# Mutating a minibinder against a PilZ domain-containing protein

The target is a PilZ domain-containing protein from Oceanospirillaceae.

Target sequence: MSYNARQYQEKRHFIRMQIDAPASLRLSSGEEIDLTCLDLSSCGVQLQSDKPLPLGASAELCLSSCGGPVAPLSAKIKLCRHESISDSEYRTGAVIESFL

Starting binder: SFKKELKKIIDMLSEEKREEIKKALVEGEEELIKKAADIVKDEAIENGKEDFAEDIEYLGKNVPKLAKAVLGIVIYN

Predicted starting complex, target first:
Amino acid sequence: MSYNARQYQEKRHFIRMQIDAPASLRLSSGEEIDLTCLDLSSCGVQLQSDKPLPLGASAELCLSSCGGPVAPLSAKIKLCRHESISDSEYRTGAVIESFL
Amino acid sequence: SFKKELKKIIDMLSEEKREEIKKALVEGEEELIKKAADIVKDEAIENGKEDFAEDIEYLGKNVPKLAKAVLGIVIYN
């Protein structure tokens, strides 16, 4: 199977899932921020918070399964885009560097 | 949304199939997660949701950590 065929199939199946799930972000400073994961894919997430997040920062994202017995998903991410929706509503795009 | 569509499909499953998915999520092994995603895929196909079925199959096969997270969010929320 050629490299190009595999690469195209993976790009064709890029899936961005709107999940609106509670999550937390741990910054390198040690600060933990509770927020919402609006959507996620294999390479990116969009987050919603009530305060702006630092662009360019690396962080650990943790998606909880809301008290179930399933271990939460953890990922290293880099914050790369933000937009202000209102004075208390911010959206931040991030690249997933790795799943932990 | 993807979460709502996934919940609809999971709610259509028999209790036996939902328990199989829960056991796979607790075990966490990637082959079991792929099988759990296939259970959802098969049900989605039966209900005419072929694009959604393709997406779930892709996740289970290629990104099992992500598939596990999404299944867990839906089943335990």

All structures and binding effects described here are computed, not measured.

## p.Glu54Leu/p.Lys65Val

Q: Binder Glu54 (helix 4) has no steady target contact, and Lys65 (helix 5) only grazes target Leu73, Phe99 and Leu100. What happens when both become hydrophobic?

A: Predicted binding is improved, and this mutant becomes the baseline. Leu54 meets target Tyr8 and Arg12, Val65 rests on target Leu73 and Phe99, and binder Asp55 gains a salt bridge to target Arg12. Added nonpolar packing probably helps, though neither mutation can be credited alone.

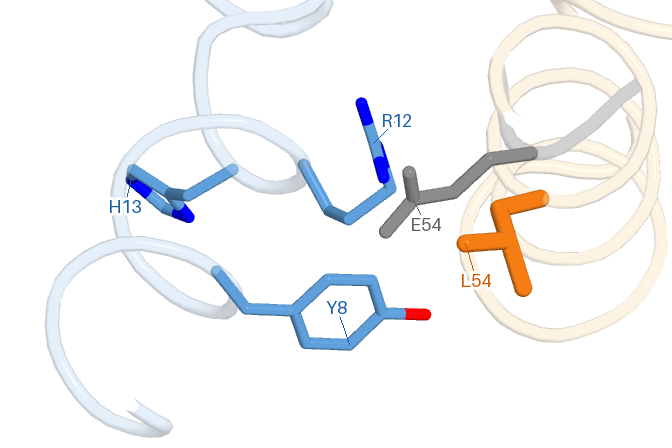
p.Glu54Leu, with the old side chain gray, the new one orange, and target Tyr8, Arg12 and His13 blue. The close-ups each come from a single predicted structure, whose polar contacts are dashed; some don't hold up in repeat predictions, and the text doesn't count them.

## p.Gly72Ser

Q: Binder Gly72 (helix 5) brushes target Ser65. How does serine compare?

A: Predicted affinity rises, and the mutation is kept. Binder Ser72, Ala69 and Ile73 all gain contact with target Pro72. A small side chain may fill space here while steadying the helix.

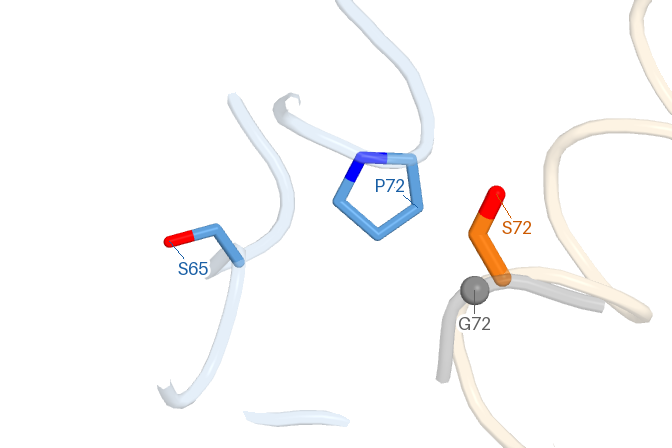
p.Gly72Ser beside target Ser65 and Pro72.

## p.Lys68Arg

Q: Binder Lys68 (helix 5) lightly touches target Val70 and Pro72. What does arginine do?

A: Computed binding goes down, so lysine stays. Arg68 leans on target Val70, but binder Ala69 and Ser72 lose target Pro72, possibly the more valuable partner.

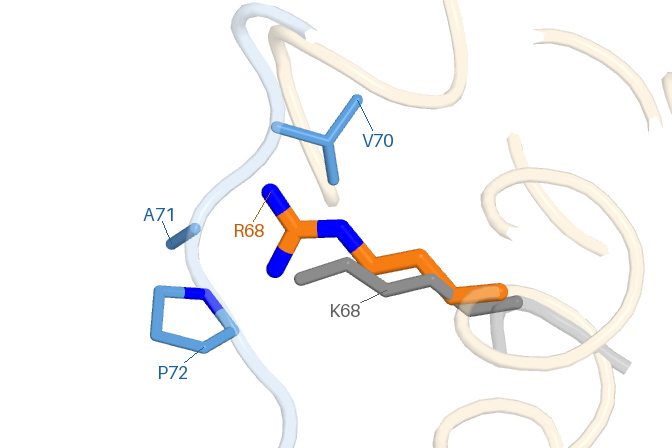
p.Lys68Arg with target Val70, Ala71 and Pro72.

## p.Asp55Glu/p.Val65Trp

Q: Binder Asp55 (helix 4) touches target Ile15 and pairs with Arg12, while binder Val65 contacts target Phe99. What if both grow?

A: Predicted affinity falls sharply, and the baseline stands. Glu55 loses the salt bridge, and Trp65 spreads across target Ser41, Ser42, Leu73, Ile96 and Phe99. The backbone hydrogen bond between binder Lys3 and target Gln18 disappears. Crowding, the lost charge pair or both could be responsible.

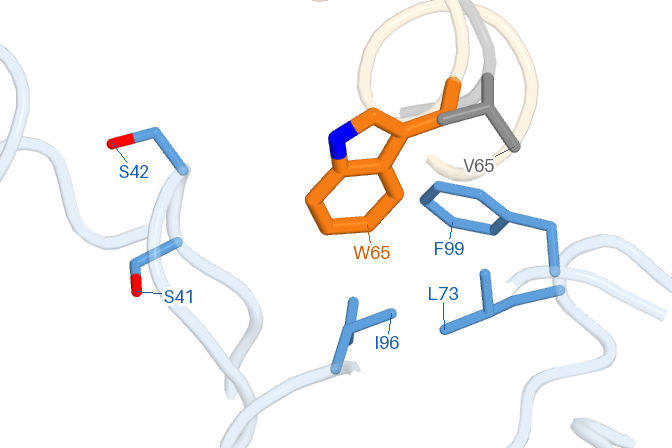
p.Val65Trp among target Ser41, Ser42, Leu73, Ile96 and Phe99.

## p.Ile73Val/p.Tyr76Met

Q: In binder helix 5, Ile73 contacts target Ile19, Ala21 and Pro72, and Tyr76 covers target Gly68 and Pro69. How do valine and methionine fare?

A: Predicted binding is greatly reduced, and neither is kept. Val73 retains only target Ala21, while Met76 touches target Pro69 and Val70. Shorter reach at 73 or the missing ring at 76 may explain the drop.

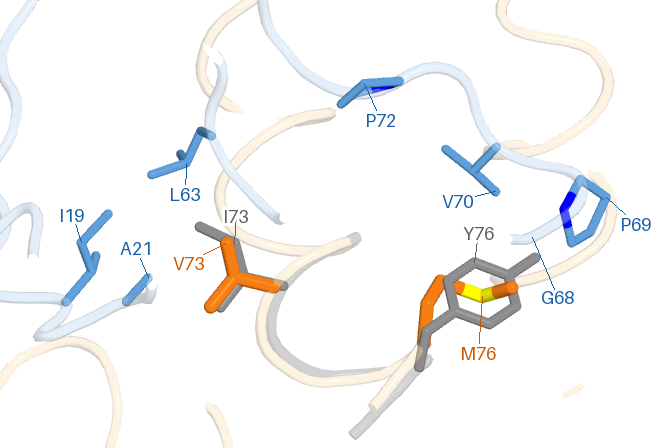
p.Ile73Val/p.Tyr76Met with target Ile19, Ala21, Gly68, Pro69, Val70 and Pro72.

## p.Asp51Tyr/p.Leu66Gln

Q: Binder Asp51 (helix 4) forms a salt bridge with target Lys11. Binder Leu66 (helix 5) nestles among target Met17, Leu40, Ser41, Ser42 and Phe99. What follows from tyrosine and glutamine?

A: Computed binding goes down steeply, leaving the baseline in place. Tyr51 has no steady partner. Gln66 hydrogen-bonds to the target backbone at Leu40 and Ser42 but loses Met17 and Phe99. Burying a polar group is probably costly, as may be breaking the salt bridge.

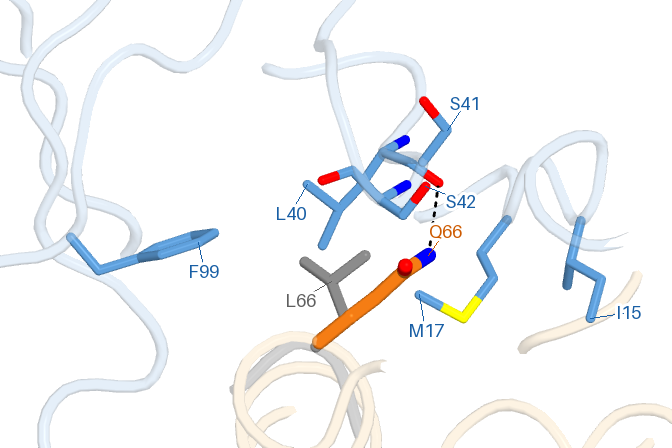
p.Leu66Gln among target Met17, Leu40, Ser41, Ser42 and Phe99.

## p.Val63Glu/p.Asn77Gln

Q: Binder loop residues Val63 and Asn77 skim target Ser42 and Cys66, respectively. What do glutamate and glutamine bring?

A: Predicted binding is improved, and both join the baseline. Glu63 still only skims target Ser42, Gln77 has no steady contact, and binder Tyr76 picks up target Val70. These contacts do not clearly explain the gain.

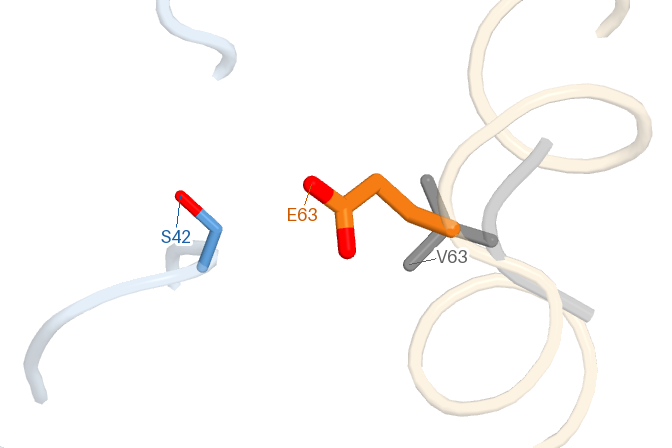
p.Val63Glu beside target Ser42.

## p.Ile45Leu

Q: Binder Ile45 (helix 3) makes no lasting target contact. How does its isomer leucine compare?

A: Predicted binding is essentially unchanged, and isoleucine stays. Leu45 makes no lasting contact either, which likely explains the tolerance.

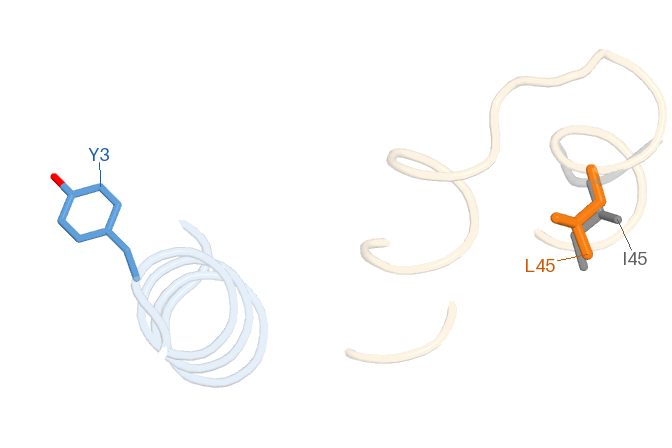
p.Ile45Leu with target Tyr3.

## p.Leu54Phe/p.Tyr76Asn

Q: Binder Leu54 now rests on target Tyr3, and binder Tyr76 on target Gly68, Pro69 and Val70. What happens with phenylalanine and asparagine?

A: Predicted affinity falls, and the mutant is set aside. Phe54 contacts target Gln7 instead, while Asn76 scarcely reaches target Gly68 and Pro69. Lost ring packing on proline is a plausible cause, but the two effects cannot be separated.

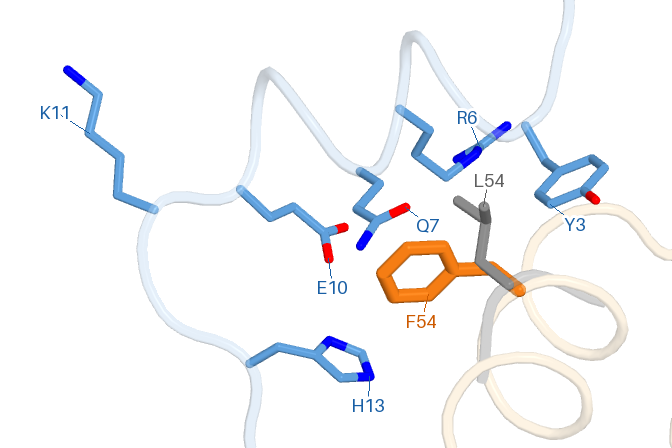
p.Leu54Phe with target residues including Tyr3 and Gln7.

## p.Leu59Met

Q: Binder Leu59 (helix 4) sits against target Ile15 and Met17. What does methionine change?

A: Computed binding goes down, so leucine remains. Met59 keeps both partners, although binder Tyr76 loses target Val70. The local contacts offer no explanation, but a more flexible chain may cost more to hold still.

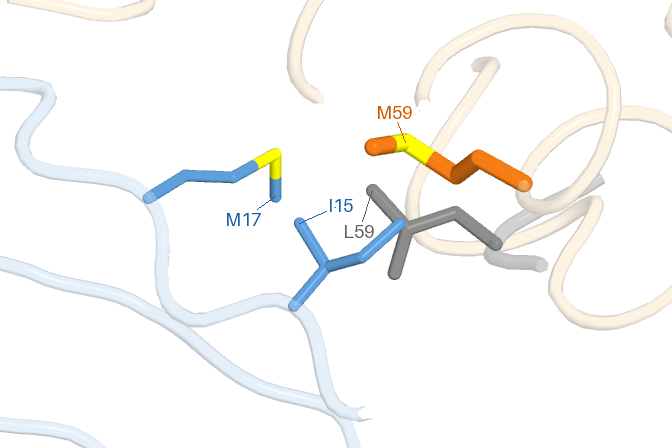
p.Leu59Met beside target Ile15 and Met17.

## p.Ala69Ser

Q: Binder Ala69 (helix 5) lies against target Pro72 and Leu73. What comes of adding a hydroxyl?

A: Predicted binding is reduced, and alanine is retained. Ser69 still touches target Leu73 but trades packing on Pro72 for a hydrogen bond to its backbone. That bond may not repay stripping water from the hydroxyl.

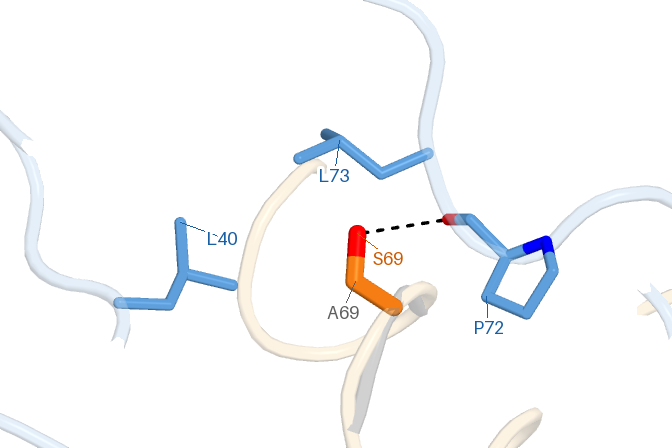
p.Ala69Ser with target Leu40, Pro72 and Leu73.

## p.Val65Ile

Q: Binder Val65 contacts target Phe99. What does isoleucine's extra carbon do?

A: Predicted affinity holds about level, and the baseline keeps valine. Ile65 meets the same target ring, suggesting that either branched side chain suffices.

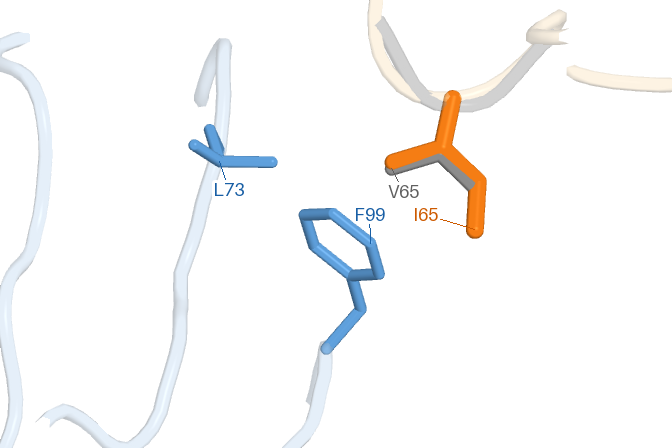
p.Val65Ile beside target Leu73 and Phe99.

## p.Ala53Trp

Q: Binder Ala53 (helix 4) has no steady target partner. How does tryptophan fare?

A: Computed binding goes down, and the mutation is dropped. Trp53 finds no partner either. Elsewhere, binder Val26 gains target Pro69 and binder Tyr76 loses target Val70, so the effect may be indirect.

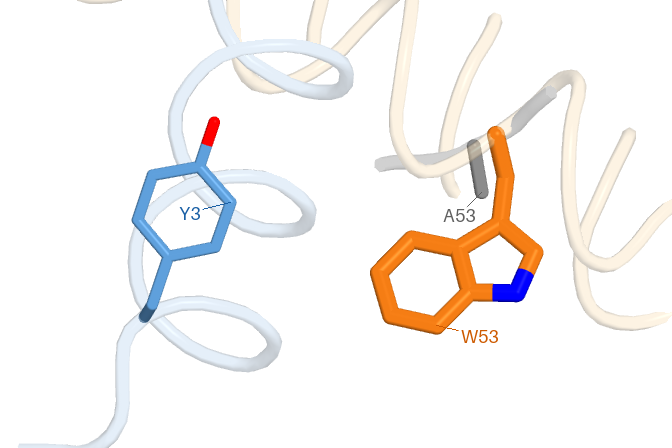
p.Ala53Trp with target Tyr3.

## p.Leu25Tyr

Q: Binder Leu25 (helix 2) just reaches target Val70. What happens with tyrosine?

A: Predicted affinity falls, so leucine stays. Tyr25 lies on target Pro69 and Val70 and hydrogen-bonds to the latter's backbone. However, binder Ser72 and Tyr76 lose target Pro72 and Val70, respectively, suggesting competition with helix 5 for this target loop.

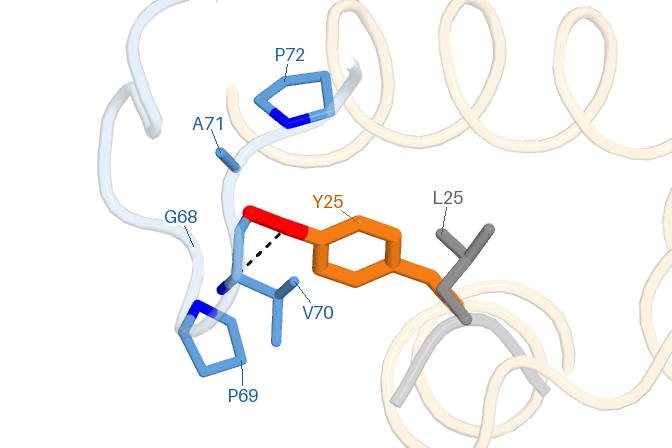
p.Leu25Tyr beside target Gly68 through Pro72.

## p.Ser1Glu/p.Ser72Arg

Q: Ser1, at the binder's N-terminus, touches target Gln18, and binder Ser72 touches target Pro72. What if both become charged?

A: Predicted binding is strongly reduced, and neither mutation is kept. Glu1 has no steady contact, while Arg72 reaches target Val70 and Leu73 and hydrogen-bonds to the Ala71 backbone. The binder shifts, and its Lys3 loses the backbone bond to target Gln18. Either longer side chain could be unseating it.

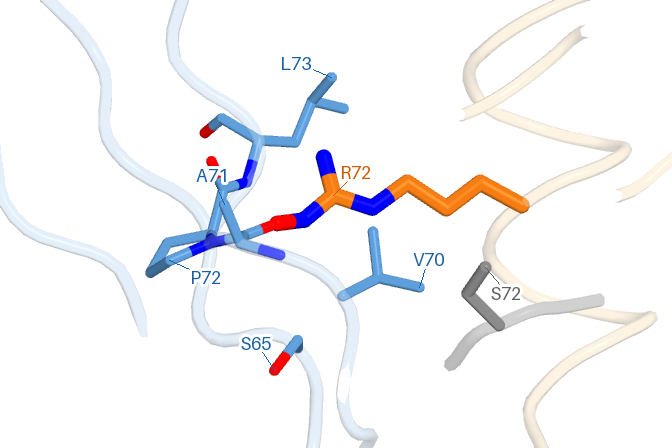
p.Ser72Arg with target Ser65 and Val70 through Leu73.

## p.Phe2Ile/p.Leu66Glu

Q: Binder Phe2 (helix 1) and Leu66 share target Met17, and Leu66 also contacts target Leu40, Ser41, Ser42 and Phe99. How do isoleucine and glutamate compare?

A: Computed binding goes far down, and the baseline stands. Both keep target Met17. Glu66 hydrogen-bonds to the backbone of target Ser42 but loses Phe99, and binder Lys3 loses its bond to target Gln18. A buried charge is a likely cause, though Ile2 may contribute.

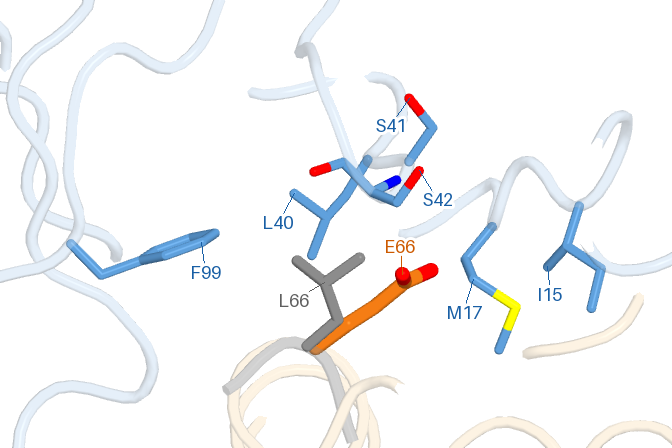
p.Leu66Glu among target Met17, Leu40, Ser41, Ser42 and Phe99.

## p.Leu66Phe/p.Ala69Ile

Q: Binder Leu66 spans the target patch from Met17 to Phe99, and one helical turn away, Ala69 meets target Pro72 and Leu73. What do larger hydrophobic residues do?

A: Predicted affinity falls steeply, and the mutant is not kept. Phe66 loses target Met17 and Phe99, while Ile69 contacts target Leu40, Leu73 and Phe99. Binder Lys3 again loses its bond to target Gln18. The combined bulk probably disturbs how helix 5 sits.

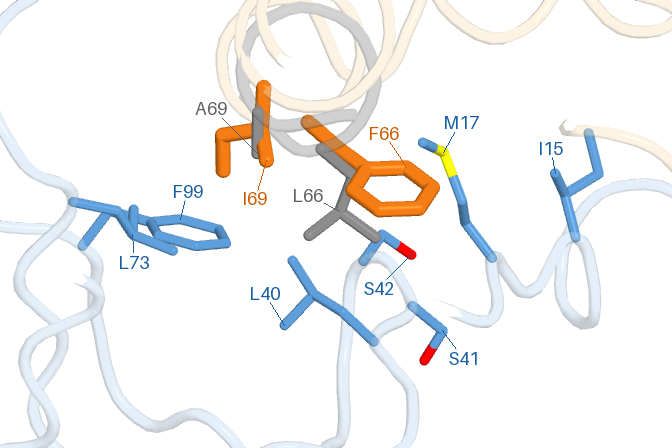
p.Leu66Phe/p.Ala69Ile with target Met17, Leu40, Leu73 and Phe99.

## The resulting design

The best design carries p.Glu54Leu/p.Val63Glu/p.Lys65Val/p.Gly72Ser/p.Asn77Gln. Its interface is modelled confidently, and its predicted binding is greatly improved over the start.

Final binder: SFKKELKKIIDMLSEEKREEIKKALVEGEEELIKKAADIVKDEAIENGKEDFALDIEYLGKNEPVLAKAVLSIVIYQ

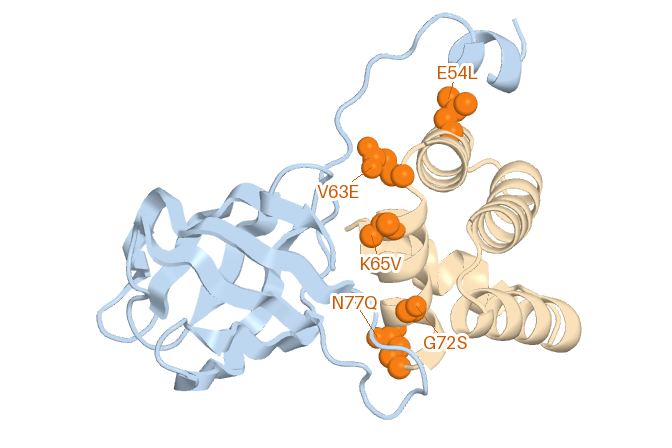
The final complex, with the target pale blue, the binder pale orange and the mutated side chains as orange spheres.

The predictions favor a largely nonpolar interface carried by binder helix 5. Its Leu66 lies among target Met17, Leu40 and Phe99, with valine or isoleucine at binder position 65 beside that same ring. Small binder residues Ala69 and Ser72 fit against target Pro72. Binder Ile73 reaches target Ile19, Ala21, Leu63 and Pro72, and the binder's aromatic Tyr76 covers target Gly68 through Val70.

On binder helix 4, Leu54 meets target Tyr3, while Asp55, Tyr58 and Leu59 gather around target Ile15. Binder Lys3 adds a backbone hydrogen bond to target Gln18, which is missing in most mutants with large predicted losses.

The predictions disfavor a hydroxyl at binder position 69, methionine at 59, arginine at 68, tyrosine at 25 and tryptophan at 53. On evidence from paired mutations only, they also disfavor polar residues at 66, much added bulk at 65, 66, 69 or 72, and smaller residues at 73 or 76. Overall, they favor preserving snug packing over trading it for new hydrogen bonds.